The binder covered a surface of the NifU-like protein from Komagataeibacter formed by an N-terminal helix, cysteine-bearing loops and an arginine-rich stretch nearer the C-terminus. All structures and effects on binding described here came from structure prediction, so they are plausible estimates and not measurements.

Target sequence: MAQDDLYRTVVLERAKTPRHAGKLDIASLHAQGVNPLCGDRVNLHAQVDIHGRIGQVRHETRGCAICAASADLMAERVMGQDTAQVKRIHAALATAVETGEAPDGLGELSVFAPLHRHRSRIRCAMLPWSALIDMLNDDKDR

Starting binder, a 74-residue minibinder: QDLRDLIKRLQKKNGPNDEPTFWAPLLYPDIRRAEADVDADADAADDDDIARRREYIAYAKQELRDFLLEELRQ

Structure prediction before any mutation:
């Protein structure tokens, strides 16, 4: 019951009233994630400093509530993090959605753990993360 | 064995605050949207892409159905 209230609060609120929706200026990095099977699409805008740390992240999502909520939670969670820290959070979230058991340190992202029973929807939660990591990897390789 | 009917039965059984009752009505409209999108694209899109999208939709429907039946058994 308490966990059910958390799911309703986090997923529905972030999907309907995202805190980090929109764009950033032209000087930010951009990436797009697409799931062609279900039609989910996320556009990401991120500030990354010369040391590789993430500033503000904004997203524009089209698709399901899970993708929108995941993108918004991601934008908040990765602030101040570098690529290695983002990859660790991504791996922990992947474990949670694959097994149903959320590792320590996920915070509100643990709300997606029940997706282990809805495996066709796991990509909805992971799509924004894949897009961000691709963005960060491409920036590093320059 | 309409998915909508199974969701209604679960809502009656468990009430609105139970975790399974929260997820099922959230997931179903997205499956319907994906299905409508495939139907709209069917004449214009690549046949292999349409086939993969229909396989995904069938899988997602069966997955949700299996989930609902399991929850109704409890």

At the start, Phe22 and Trp23 of binder helix 2 lay against a largely nonpolar target patch including Val11, Leu12, Ile66, Pro114 and Leu115. Binder helix 3 ran from target Leu37 to Arg117. Each candidate was made from, and compared with, the best design so far, termed the incumbent.

Asn17→Gly/Leu27→Ile/Ile31→Leu/Asp37→Arg was predicted to stabilize the complex. Gly17, in a binder loop, formed a backbone hydrogen bond to target Arg8, which asparagine had only grazed. In helix 2, Ile27 kept leucine's contacts with target His118 and Arg121 but lost a backbone hydrogen bond, Leu31 settled against Arg121, and Arg37 brushed the target's loops. Binder Trp23 gained target Phe112, while binder Asp30 lost its salt bridge to Arg121. Better nonpolar packing may have outweighed the losses. All four mutations were carried forward.

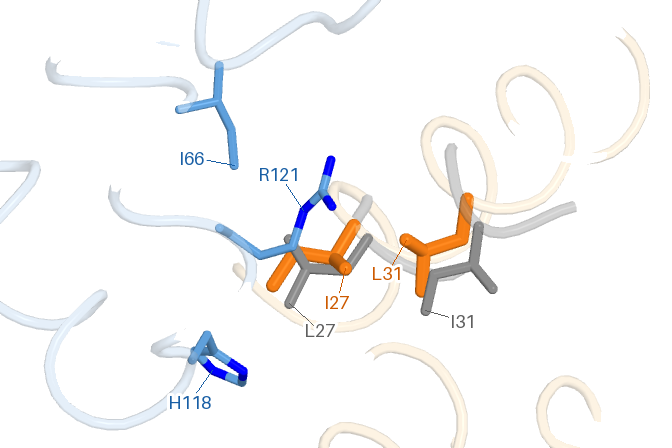
Leu27→Ile and Ile31→Leu near target Ile66, His118 and Arg121, with old side chains gray, new ones orange and target residues blue. Only one of the repeated predictions is pictured each time, with dashes for its possible hydrogen bonds; a bond that most other predictions lack is treated as absent in the text.

Ile27→Gln/Arg52→Tyr ranked far lower. No reliable binding arrangement emerged. Binder Arg52 had only skimmed target Leu37, whereas Ile27 had rested on target His118 and Arg121. A polar amide may be a poor match for the histidine ring and the arginine's hydrocarbon stem.

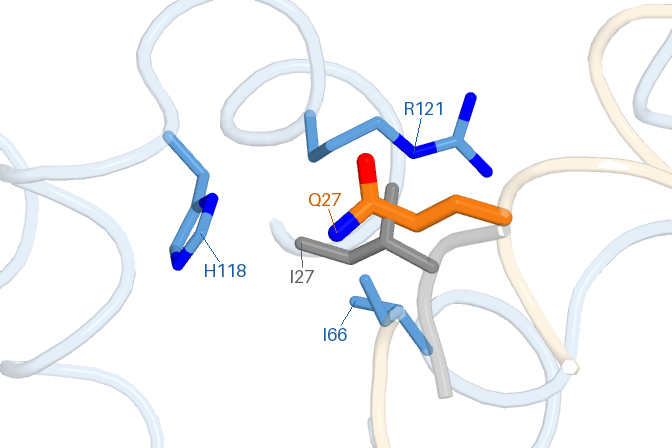
Ile27→Gln beside target Ile66, His118 and Arg121.

With Asp30→Val/Arg53→Val, the complex was predicted to be strongly destabilized, and the binder could not be placed with confidence. Its Asp30 had touched target Cys64 and hydrogen-bonded to the Ala65 backbone, and its Arg53, in helix 3, had lain against target Leu37. Valine offers neither a side-chain hydrogen bond nor arginine's reach, so either loss could have mattered.

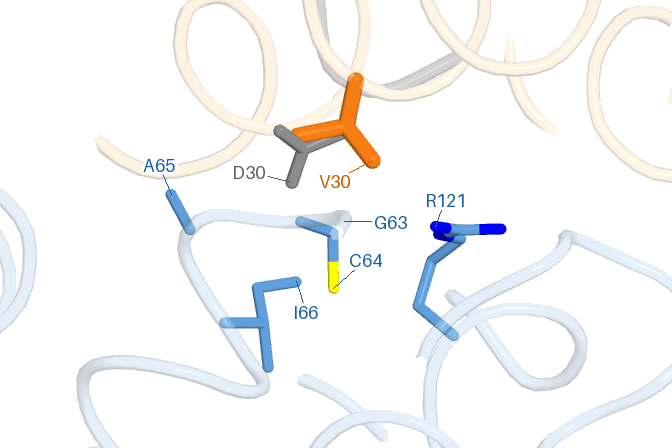
Asp30→Val, overlaid on the earlier pose, near target Cys64, Ala65 and Arg121.

Trp23→Ile/Glu63→Trp/Glu71→Tyr ranked far below the incumbent. The binding mode became uncertain. Binder Trp23 had spanned target Ile66, Phe112, Pro114 and Leu115, an area too broad for isoleucine. Binder Glu63 had hydrogen-bonded to target Arg119 and Ser120, and Glu71 had paired with target Arg117. Aromatic replacements removed both negative charges facing this basic stretch.

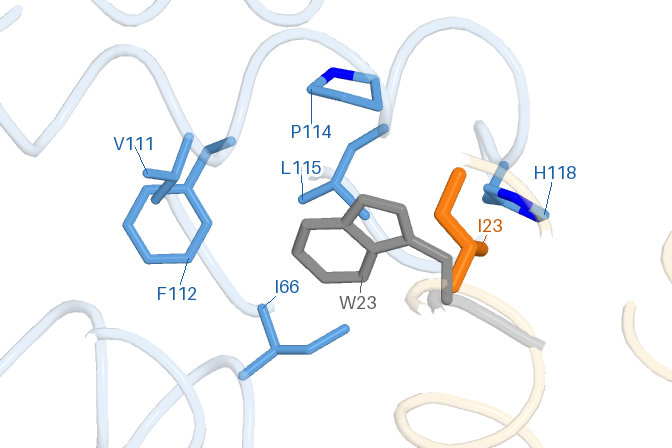
Trp23→Ile, overlaid on the earlier pose, among target Ile66, Phe112, Pro114 and Leu115.

Leu31→Met/Arg52→Lys/Arg53→Gln/Tyr59→Trp was predicted to destabilize the complex severely. The model found no convincing placement. Binder Leu31 had contacted target Arg121, Arg53 target Leu37, and Tyr59 target Ser120, with Arg52 at the margin. The shorter glutamine or bulkier tryptophan may have fitted poorly, but the old contacts singled out no cause.

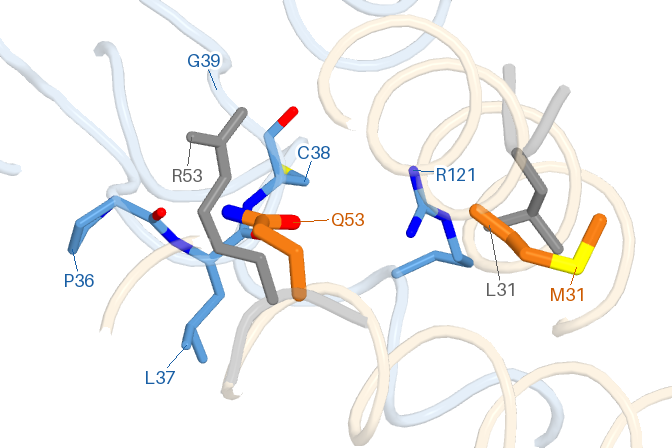
Arg53→Gln and Leu31→Met, overlaid on the earlier pose, with target Leu37, Cys38 and Arg121.

The candidate Gly17→Val/Arg33→Tyr ranked lower. Val17 leaned on target Arg8 in place of glycine's backbone hydrogen bond, and Tyr33 in helix 2 pressed against target Gly63, which arginine had scarcely reached. The added packing apparently did not compensate for the lost bond or charge.

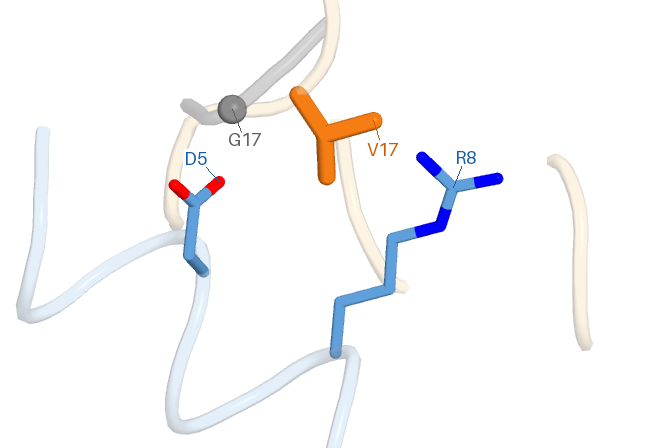
Gly17→Val next to target Asp5 and Arg8.

A large destabilization was predicted for Glu19→Asp/Tyr56→Lys. Its docking was unresolved. Binder Glu19 had reached target Pro114, while Tyr56 had covered target Leu37 and Cys38 and hydrogen-bonded to Ser120 and Arg121. Lysine exchanged that ring for a positive charge near an arginine, a plausible cause, although the shorter aspartate may have contributed.

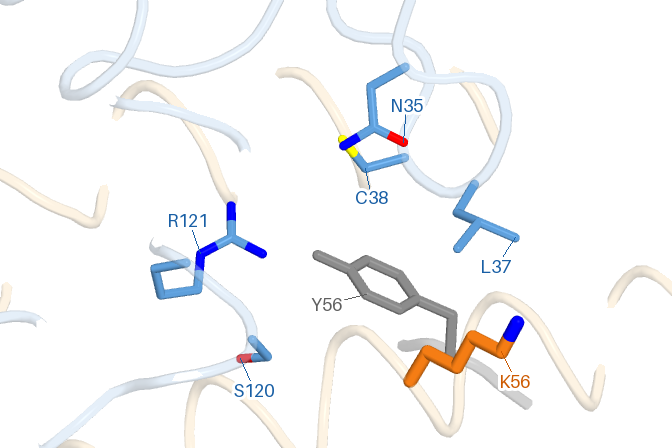
Tyr56→Lys, overlaid on the earlier pose, near target Leu37, Cys38, Ser120 and Arg121.

Asp18→Asn/Glu19→Ala/Ala60→Ile/Glu71→Asp also ranked much lower. Binder Asn18 and Ala19 hovered near target Asp5, and the contact with target Pro114 was gone. Asp71, shorter than glutamate, lost the salt bridge to target Arg117. Ile60 met target Arg121 as binder Leu31 left it, and binder Leu26 gained target Val11 and Leu12, suggesting a shifted and less favorable pose.

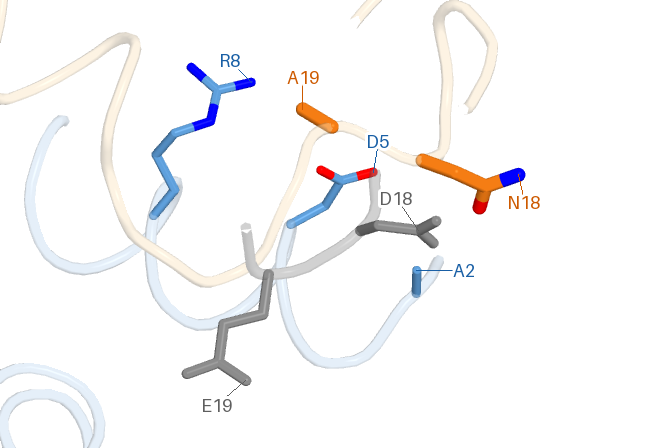
Glu19→Ala and Asp18→Asn near target Ala2, Asp5 and Arg8, with the old binder overlaid on the new pose.

Asp18→Ser/Asp66→Glu ranked higher. Binder position 18 remained at the fringe of target Arg8, and position 66 had no lasting contact before or after. Elsewhere, binder Trp23 gained packing and a hydrogen bond to the backbone of target Val111, and Leu26 reached target Leu12. The benefit was presumably indirect, perhaps because glutamate suits a helix better than aspartate. This candidate became the incumbent.

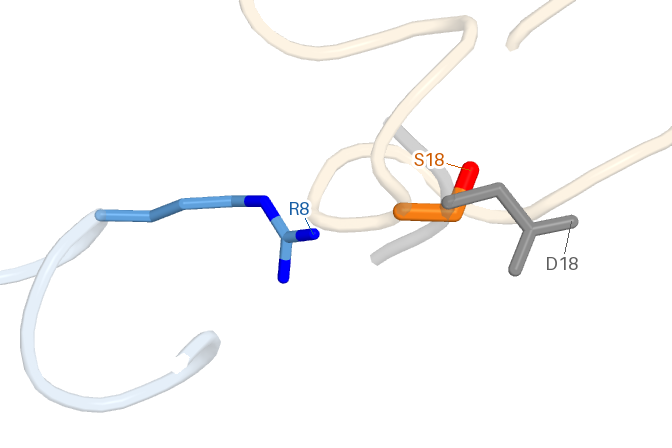
Asp18→Ser beside target Arg8.

Arg33→Ser/Ala60→Ser/Leu64→Lys/Phe67→Glu was predicted to destabilize the complex greatly. No dependable pose was obtained. The first three binder residues had been peripheral, but Phe67 had lain against target Arg117 and His118. Losing that ring may have cost more than a charge pairing could return, and Lys64 could also have disturbed the binder's own fold.

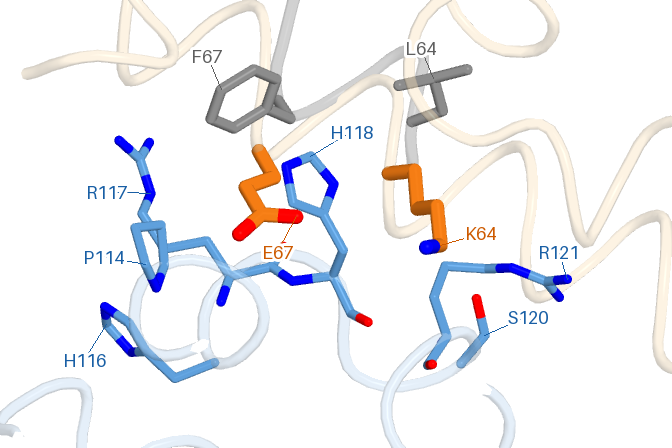
Phe67→Glu and Leu64→Lys, overlaid on the earlier pose, near target Arg117, His118 and Arg121.

For Pro25→Ala/Tyr56→Phe/Tyr59→Gly, the prediction was a more stable complex. Binder Phe56 retained tyrosine's packing with target Leu37, Cys38 and Ser120 without its hydrogen bond, and Gly59 gave up contact with Ser120. Binder Leu26 moved from target Leu12 to Ile66, and Trp23 released target Val111. These contacts did not explain the gain. Position 25 stayed outside the interface, but replacing proline may have steadied helix 2. All three mutations were kept.

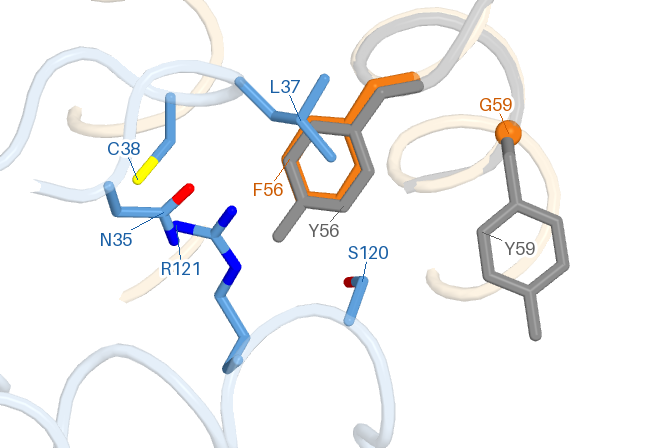
Tyr56→Phe and Tyr59→Gly near target Leu37, Cys38, Ser120 and Arg121.

Asp2→Thr/Gly17→Pro/Arg37→Glu/Phe56→Tyr ranked about level with the incumbent, which was retained. Binder position 2 stayed clear of the target, and positions 17 and 37 remained marginal. Tyr56 restored hydrogen bonds to target Ser120 and Arg121 with no net benefit, suggesting that the ring mattered more than the hydroxyl.

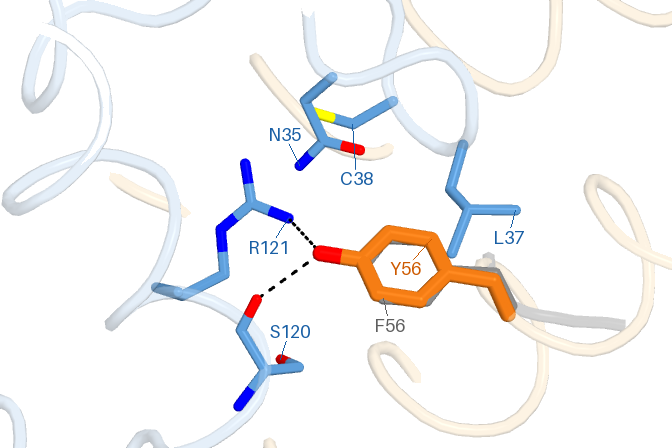
Phe56→Tyr near target Leu37, Cys38, Ser120 and Arg121.

Ile27→Asp/Arg37→Gln/Phe67→His/Glu71→Gln fell far down the ranking. The binder's position was again uncertain. Its Arg37 had been peripheral, but Ile27 and Phe67 had both contacted target His118, and Glu71 had paired with target Arg117. Making the former two polar and neutralizing the latter probably undermined this part of the interface.

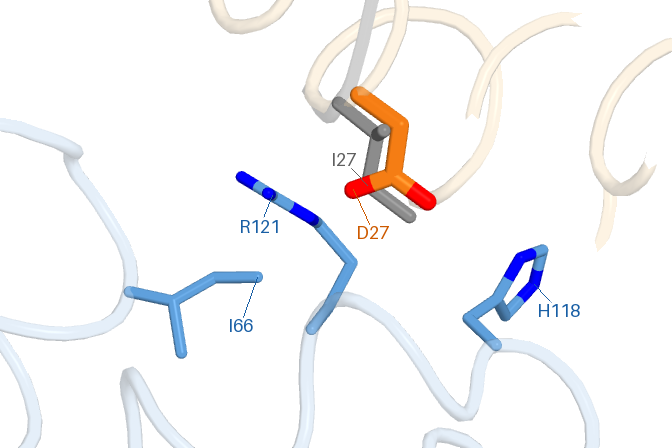
Ile27→Asp, overlaid on the earlier pose, beside target Ile66, His118 and Arg121.

Phe22→Met/Ile27→Val/Phe56→Leu/Glu70→Tyr was predicted to destabilize the complex markedly. Binder Met22 touched target Leu6 instead of Arg8, Val11 and Leu12. Val27 lost target His118, Leu56 kept only target Leu37, and Tyr70 forfeited a salt bridge to target Arg117. New salt bridges from binder Asp30 to target Arg121 and binder Arg37 to target Asp40 evidently did not offset these losses.

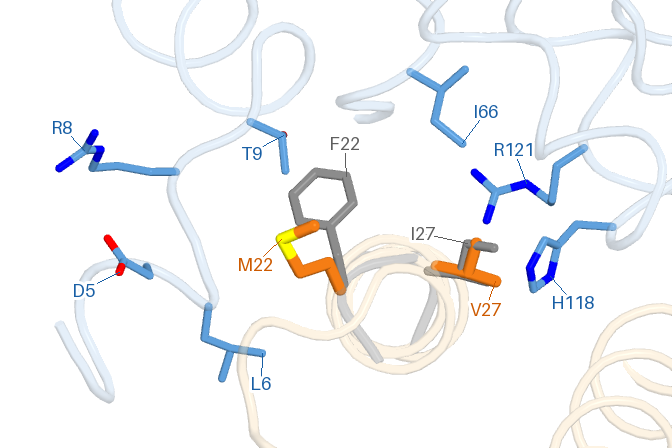
Phe22→Met and Ile27→Val with target Leu6, Arg8, His118 and Arg121.

Glu35→Arg/Asp41→Leu left predicted stability essentially unchanged and was not adopted. Neither helix 2 position engaged the target before or after, consistent with this tolerance. Binder Trp23 picked up target Tyr7, while Phe22 lost target Arg8.

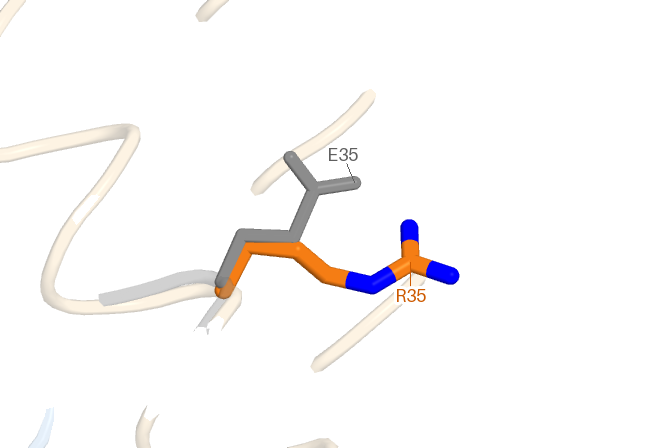
Glu35→Arg, with no target residue close enough to be drawn.

Glu19→Met/Leu26→Tyr/Ala34→Pro/Glu63→Arg ranked far lower. No well-defined complex resulted. Binder Glu19 had met target Pro114, Leu26 had fitted against target Ala65 and Ile66, and Glu63 had accepted hydrogen bonds from the backbone of target Arg119 and Ser120. Arginine cannot accept these bonds and would face like charges, while Tyr26 may have crowded the interface and Pro34 distorted helix 2.

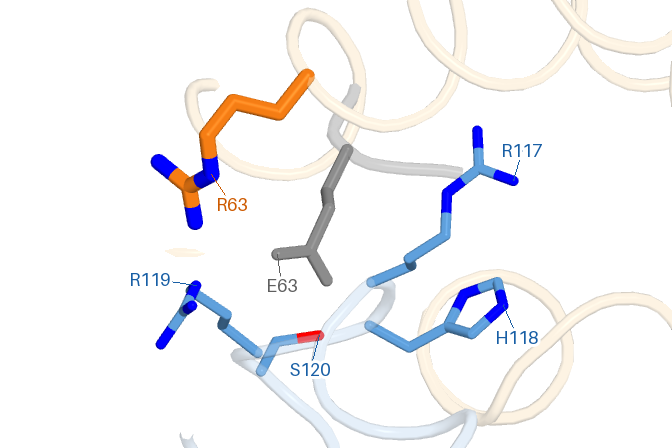
Glu63→Arg, overlaid on the earlier pose, facing target Arg117, His118, Arg119 and Ser120.

The best design overall carried Asn17→Gly/Asp18→Ser/Pro25→Ala/Leu27→Ile/Ile31→Leu/Asp37→Arg/Tyr56→Phe/Tyr59→Gly/Asp66→Glu. It ranked far above the start, with a confidently predicted interface.

Final binder: QDLRDLIKRLQKKNGPGSEPTFWAALIYPDLRRAEARVDADADAADDDDIARRREFIAGAKQELREFLLEELRQ

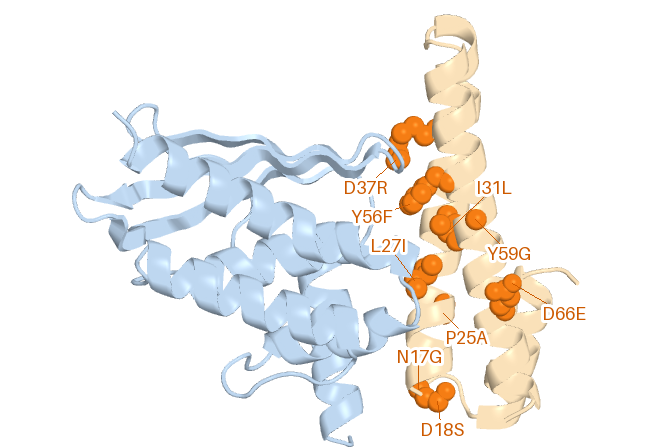
The final complex, with the target pale blue, the binder pale orange and side chains that differ from the start as orange spheres.

Because mutations always came in groups, the preference at each position remained an inference. The predictions favored large aromatics at binder positions 22 and 23, over target Val11 and Leu12 and over Ile66, Phe112, Pro114 and Leu115, respectively. They favored leucine at 26 against target Ala65 and Ile66, and isoleucine or leucine at 27 against target His118 and Arg121. Phenylalanine or tyrosine suited position 56 over target Leu37 and Cys38, and phenylalanine suited 67 beside target Arg117 and His118.

Among polar binder residues, the predictions favored Asp30 at the target Ala65 backbone, Glu63 at the Arg119 and Ser120 backbone, and Glu70 and Glu71 at Arg117, along with the long side chains of Glu19 at target Pro114 and Arg53 at target Leu37. The changes to avoid, by these predictions, were shrinking the aromatic anchors, making position 27 polar, removing or shortening the interface acids, and placing positive charge at 56 or 63 against the target's arginine-rich stretch.